Designing a helical minibinder against a PIN family protein

A surface that mixes oily side chains, exposed backbone and charged groups poses a chemical problem: a binder must cover the nonpolar parts without stripping water from polar groups that it cannot partner. The site here was such a surface, on a putative PIN family toxin component of a toxin-antitoxin system from Imperialibacter. All structures and binding effects were computed, and none was measured.

The target sequence was: MKVVLDTNVLISWVFGKGSAINLMVEEVLTGHHLFTCDEILDEVNEKLASPRLQKYIDSERAQQLVAHYTSKATRFEVINHVQVCRDPDDDIVLALAVTAEADCIITGDNDLLILHPYQNIQIVTPATFSDKFL

The 91-residue binder started as: HEEEEEDEEEEEERRRRRRRELLRELRYAMQEMDRAFFRFIRFLLRPDEEGGDEDDEETEKEEKEMLKAFEKAEKRFQKLMKEFMKEMEKQ

Folding the sequences together gives this model.
Amino acid sequence: MKVVLDTNVLISWVFGKGSAINLMVEEVLTGHHLFTCDEILDEVNEKLASPRLQKYIDSERAQQLVAHYTSKATRFEVINHVQVCRDPDDDIVLALAVTAEADCIITGDNDLLILHPYQNIQIVTPATFSDKFL
Amino acid sequence: HEEEEEDEEEEEERRRRRRRELLRELRYAMQEMDRAFFRFIRFLLRPDEEGGDEDDEETEKEEKEMLKAFEKAEKRFQKLMKEFMKEMEKQ
């Protein structure tokens, strides 16, 4: 499947405590087509620099995981502006998914989940994705 | 003979029912684990308040309570996963 992971799913994977989320992300990285963009990568790096998060993560491992994600994901330039969500960062995830013609967005954010389905794009939680496709 | 055959059918039906029950519990536990974890992550990534001191005792207590809630949900999920894997090995 063609998949977009939102920023919080990526942060959760890098955080390393959620074994179900980690297994799901590893399966997507190896068995599916993953898409990203500069805006998502910038947000991930900005949030990982947060002092509140840094006390729970290993910075070297976090950098390795982000590099792995970046190497595996197909990078798109988001050219269509979308203003649907309360949070502009969620609009970036939607715009990427539309631009890349993704099959699925995996997110824990209710503001995205309430839009399901969006233009034939499935918007599901990590748990729902694991139940349906793993 | 016939009694043994009926006992085997009843046992197989109980295994199927138990497996379905475990799957439902596992799905629910996974959803609760995700919810608790995303709540914790969202709390960690909250915007800074004006005036700058976000690390007071009450905030640190709330943070640790959210982490503890996630860890409890994760432990329950792992326990159910072990029970499910054990149930699958009976065949």

Two binder helices, joined by a loop, lay against the target. Each design added mutations to the template, meaning the best design so far.

Once L44R, E54Q and L67Y were made, the predicted interaction was severely undermined. L44, on the first helix, had rested against target Y56 and made a backbone hydrogen bond with target R52, which loop residue E54 also touched. L67, on the second helix, was peripheral. An arginine so near target R52 may have been repelled, but the model could not place this binder reliably.

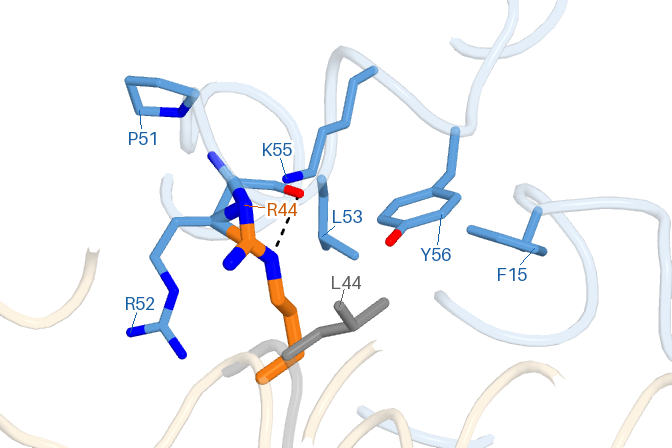
L44R near target R52, L53 and Y56, with the old side chain gray, the new one orange and target residues blue. In every panel, a dashed line is a polar contact in that particular model; only those that persist from model to model count as bonds in the text.

F37Q, G52I and M85R in the binder were expected to raise affinity, and this design became the template. On the first helix, F37 had covered target S12, F15 and I21, whereas glutamine hydrogen-bonded to the backbone of target S12. Binder R42 also gained a bond to the backbone of target G108. The other two mutated positions made no lasting contact, so satisfying a backbone group was a plausible, though unisolated, source of the gain.

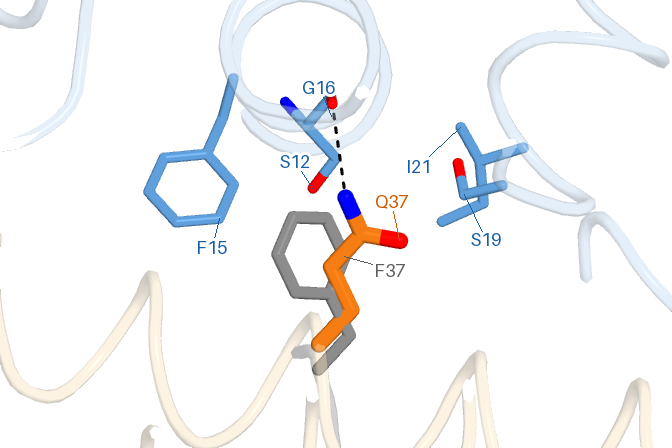
F37Q beside target S12, F15 and I21.

Predicted engagement by the M33I and L45M variant waned. On the first helix, M45 extended beyond the leucine's contact with target K47 to reach N8, I11 and L53. However, branched I33 lost the methionine's hold on target S19 and A20, which may have outweighed that gain.

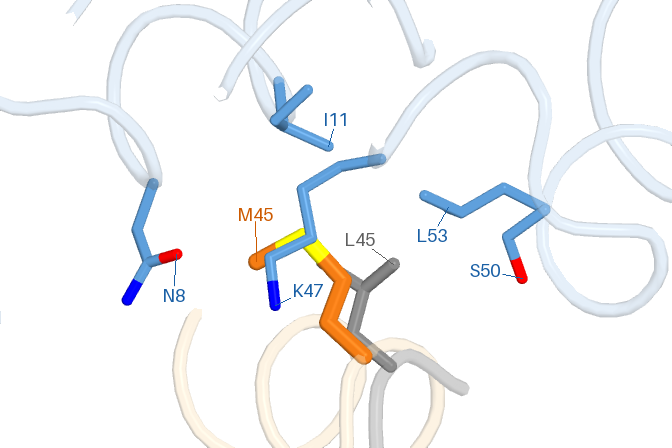
L45M among target N8, I11, K47 and L53.

Next, L44Q, E54R and E63Q were examined. Predicted binding was greatly diminished, with no dependable placement. L44 had nestled among target R52, L53 and Y56. E54 had formed a salt bridge with target R52, and E63, on the second helix, another with target K55. Losing a nonpolar contact and two acids probably suited this basic patch poorly.

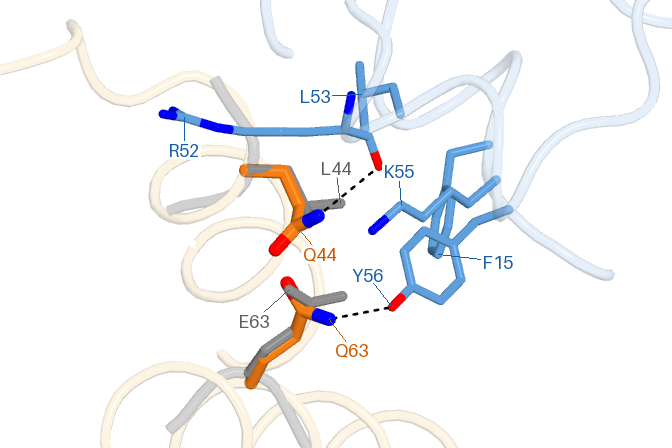
L44Q and E63Q near target R52, L53, K55 and Y56.

Once Q37E, F43I and E63M were made, the modelled interaction largely collapsed, leaving the new contacts uncertain. Glutamate lacks the amide hydrogens that Q37 could offer the backbone of target S12. Methionine cannot reproduce E63's salt bridge to target K55 or its hydrogen bond to Y56. F43, on the first helix, had only grazed the target.

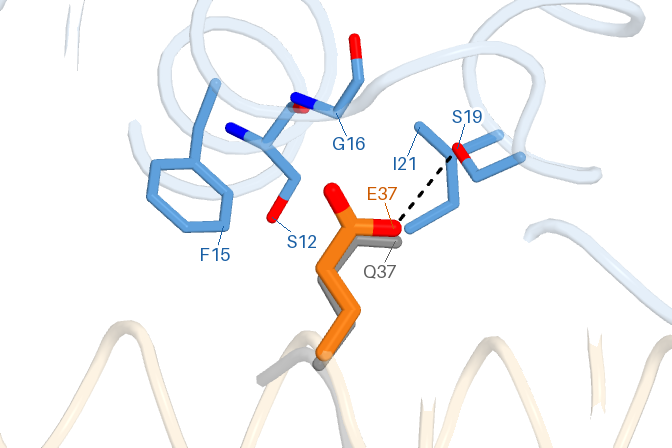
Q37E near target S12 and F15.

F40M, E63I and F70Y were expected to lower affinity. On the first helix, M40 kept target F15 but lost Y56. I63 still touched target Y56 but gave up both polar bonds, although binder D55 now paired with target K55. On the second helix, Y70 lost the phenylalanine's contact with target F15. Weaker coverage of the two target rings may have been costly.

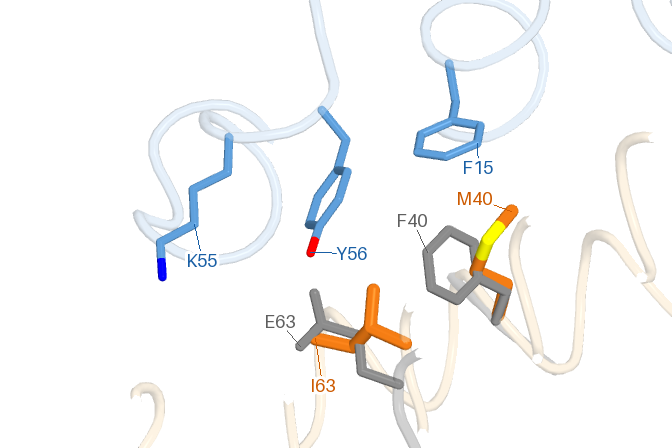
E63I and F40M beside target F15, K55 and Y56.

Predicted engagement by the D34H, I41Y and E63Q variant fell sharply, and its position was unresolved. On the first helix, D34 had hydrogen-bonded to the backbone of target A127, and I41 had fitted against target I11 and F15. Larger rings may have crowded both spots, while E63's charge was again removed.

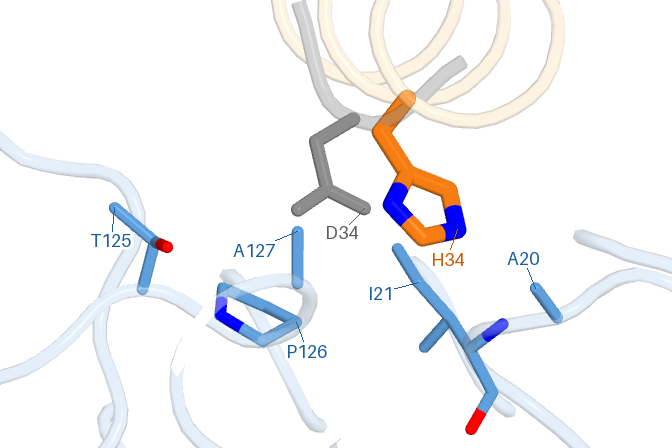
D34H near target I21, P126 and A127.

R46Q and Q78L were then examined, and predicted binding was diminished. In the loop, R46 had lain against target R52 and made a backbone hydrogen bond with it despite their like charges; glutamine kept neither contact. On the second helix, leucine could not replace Q78's hydrogen bond to the backbone of target G18. Either loss could have mattered.

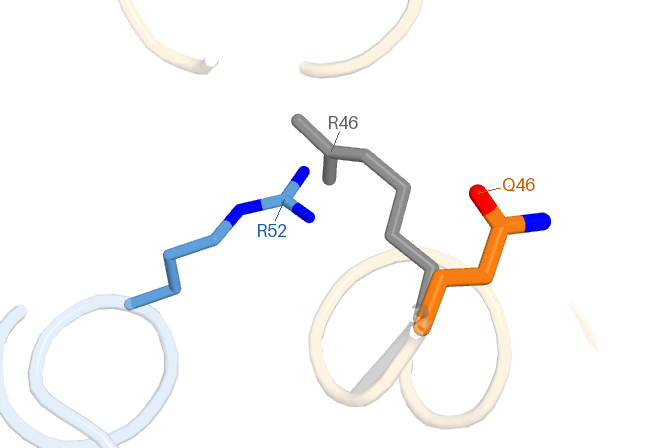
R46Q beside target R52.

Once R27F and M81E were made, the predicted interaction was roughly preserved, and the template was retained. On the first helix, F27 traded a salt bridge with target D131 for contact with A127 and D131, suggesting that the bridge was dispensable. Position 81, on the second helix, made no lasting contact either way.

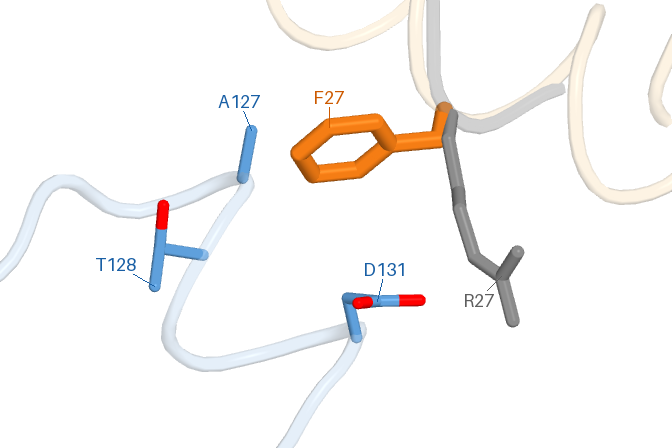
R27F beside target A127 and D131.

L23A, R27V and E74H were expected to raise affinity, and were carried forward. On the second helix, E74 had only skimmed the target's K17 to S19 loop, whereas histidine hydrogen-bonded to the K17 backbone and lay against G18. This may have driven the gain, although Q78's bond to target G18 lapsed. V27 touched target D131 without a salt bridge, and binder position 23 stayed clear.

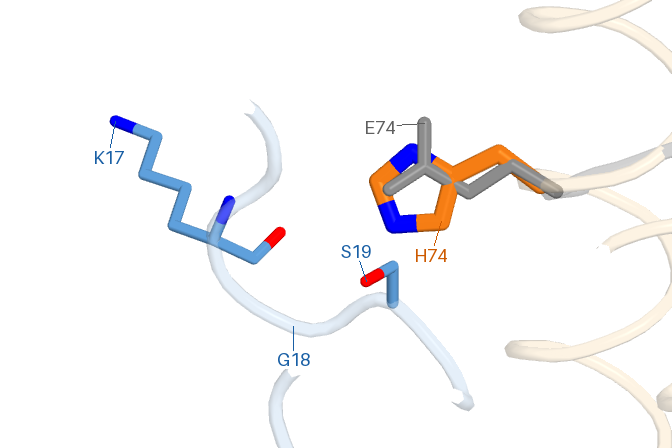
E74H beside target K17, G18 and S19.

Predicted engagement by the F38N and D48Y variant weakened. F38, on the first helix, had filled a pocket lined by target N8, V9, I21, G108 and P126. Asparagine offered only a hydrogen bond to target S12, probably poor compensation for the buried ring. In the loop, Y48 also lost the aspartate's salt bridge to target R52.

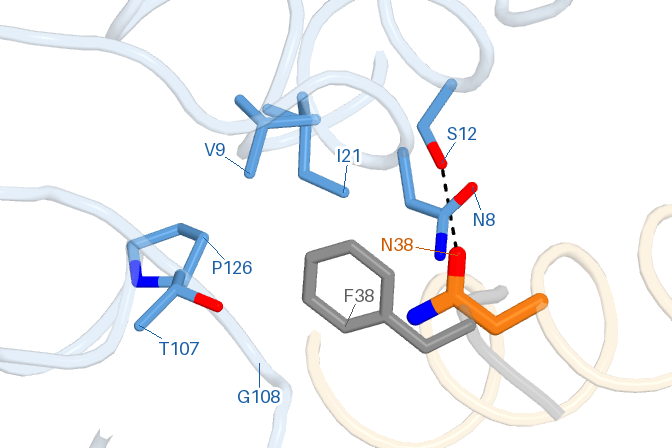
F38N among target V9, S12, I21, G108 and P126.

Next, I41V, D48Q and L67D were examined, and predicted binding was greatly diminished. V41 still touched target I11 and F15, but Q48 lost target R52, and D67 put a charge where leucine had leaned on target Y56. That exchange may have hurt, though the contacts did not fully explain so large a drop.

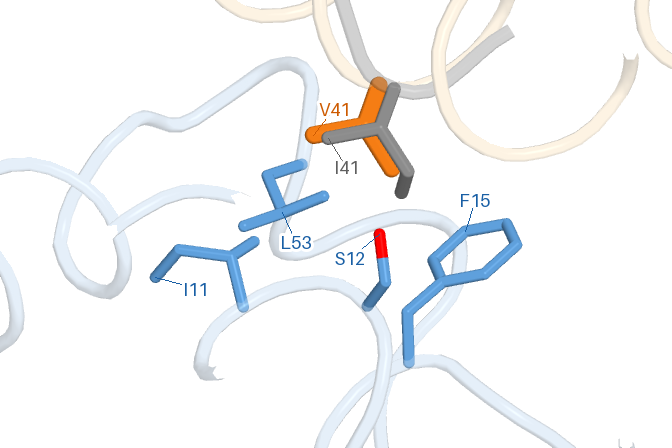
I41V beside target I11 and F15.

Once Q31E and M81L were made, the predicted interaction was strengthened, giving a new template. On the first helix, E31 touched target A127 just as glutamine had. L81 only brushed target L23, but binder F84 gained contact with target L134 and Q78 regained the G18 backbone. The second helix may have settled more favorably.

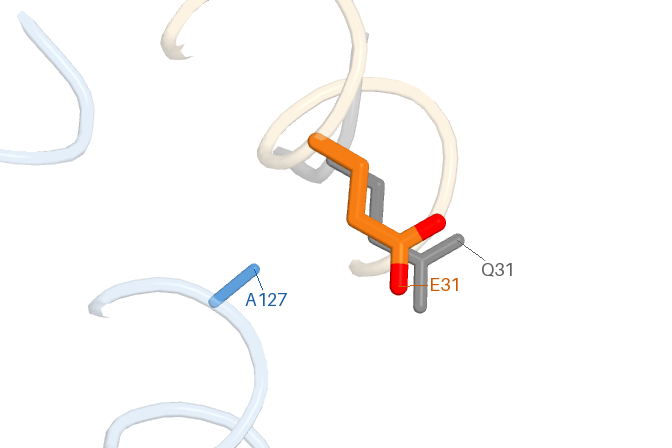
Q31E beside target A127.

L44M, E54D and F70Y were expected to raise affinity, and were also kept. M44 retained target R52, L53 and Y56, while D54 kept the R52 salt bridge and added close contact. Y70 stayed against target F15 this time. Binder L67 and L81 settled onto target Y56 and L23, respectively. These conservative changes may have refined the fit while preserving its chemistry.

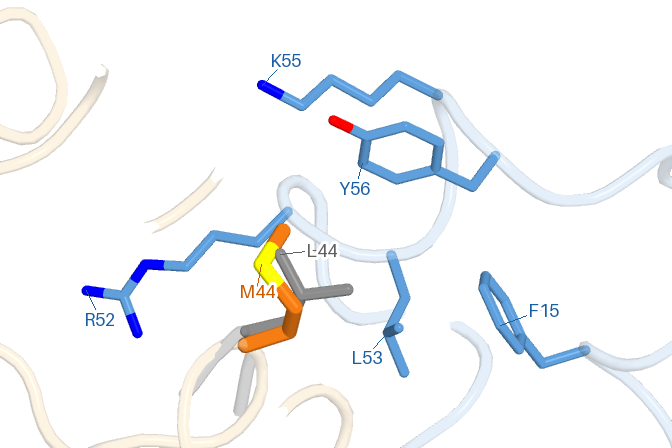
L44M among target R52, L53 and Y56.

Predicted engagement by the V27P, R46M and P47F variant waned. P27 still touched target D131, although proline tends to distort a helix. In the loop, F47 reached target R52, but M46 lost it and D48's salt bridge broke. Contacts with target L23 and L134 also slipped, suggesting a wider disturbance.

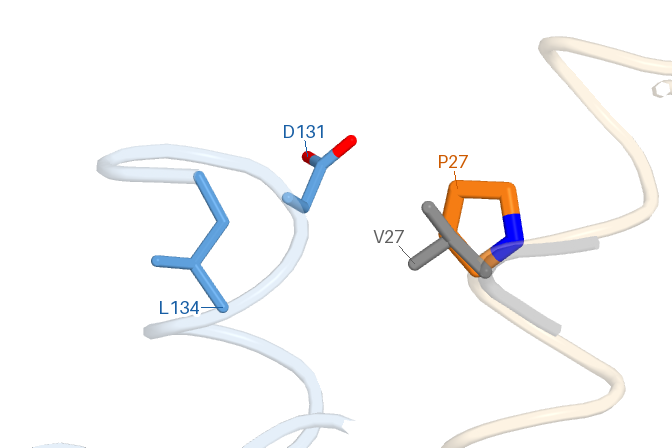
V27P near target D131 and L134.

R42K and E71M were then examined. Predicted binding was essentially unaffected, and the template stood. On the first helix, R42 by now only grazed target N8 and G108, and lysine grazed N8 alone. Position 71, on the second helix, made no lasting contact. Both seemed peripheral, although D34's bond to target A127 lapsed.

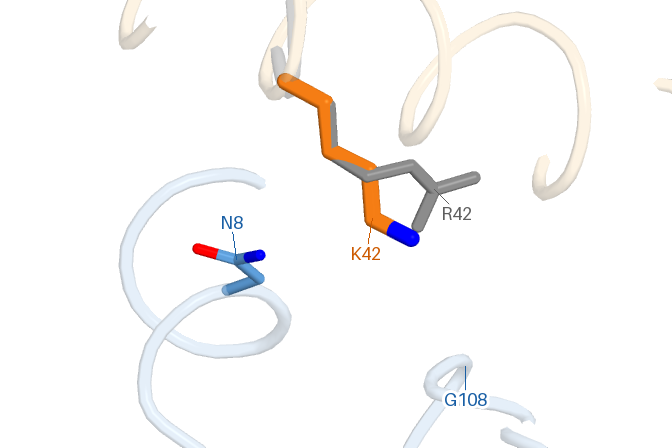
R42K near target N8 and G108.

Once A23V, F40I and D48Q were made, the predicted interaction was about the same, and the template was unchanged. On the first helix, V23 made firmer contact with target L134, while I40 kept target F15 but lost Y56. Q48 replaced the salt bridge to target R52 with a hydrogen bond. Gains and losses may have cancelled.

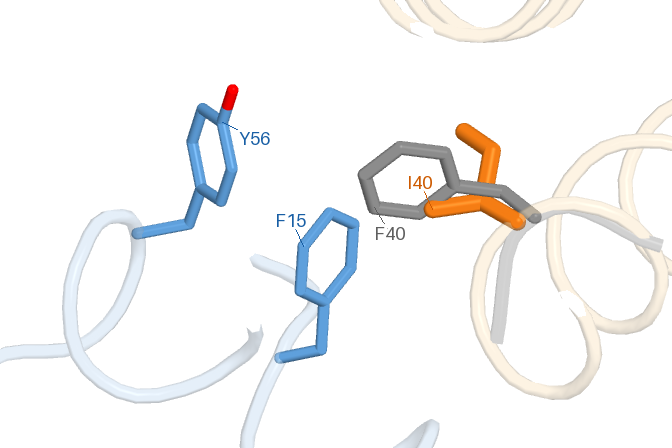
F40I near target F15 and Y56.

The best design overall carried L23A, R27V, Q31E, F37Q, L44M, G52I, E54D, F70Y, E74H, M81L and M85R. It was predicted to bind far better than the start, with a confidently modelled interface.

Its sequence was: HEEEEEDEEEEEERRRRRRRELARELVYAMEEMDRAQFRFIRFMLRPDEEGIDDDDEETEKEEKEMLKAYEKAHKRFQKLLKEFRKEMEKQ

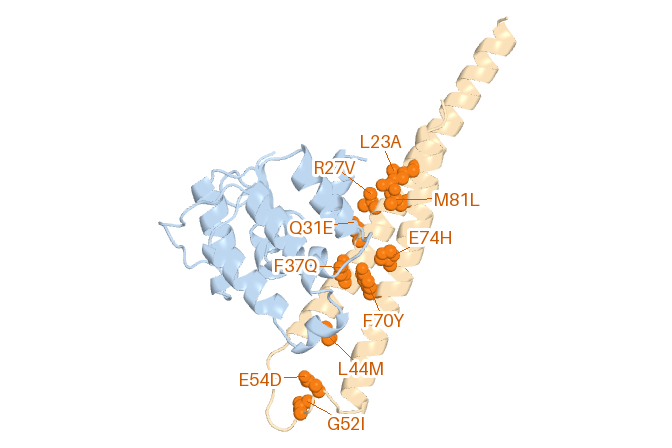
The final complex, with the target pale blue, the binder pale orange and side chains that differ from the start as orange spheres.

Because mutations came in groups, the lessons for single positions remain inferences. The predictions favored a nonpolar core: binder F38 in the pocket by target V9, I21 and P126, F40 and I41 around target F15, and methionine or leucine at 44 against target L53 and Y56. Beside it, they favored side chains that hydrogen-bond to target backbone: Q37 to S12, D34 to A127, H74 to K17 and Q78 to G18. They also favored binder acids at 54 and 63 facing target R52 and K55, with R46 retained in the loop. The acid at binder position 48 was more negotiable, and position 27 needed no positive charge.

The predictions disfavored designs with polar residues at binder positions 38 or 44, a charge at 37 or 67, or bulky rings at 34 and 41. Every design that replaced binder E63 was also predicted to bind less well.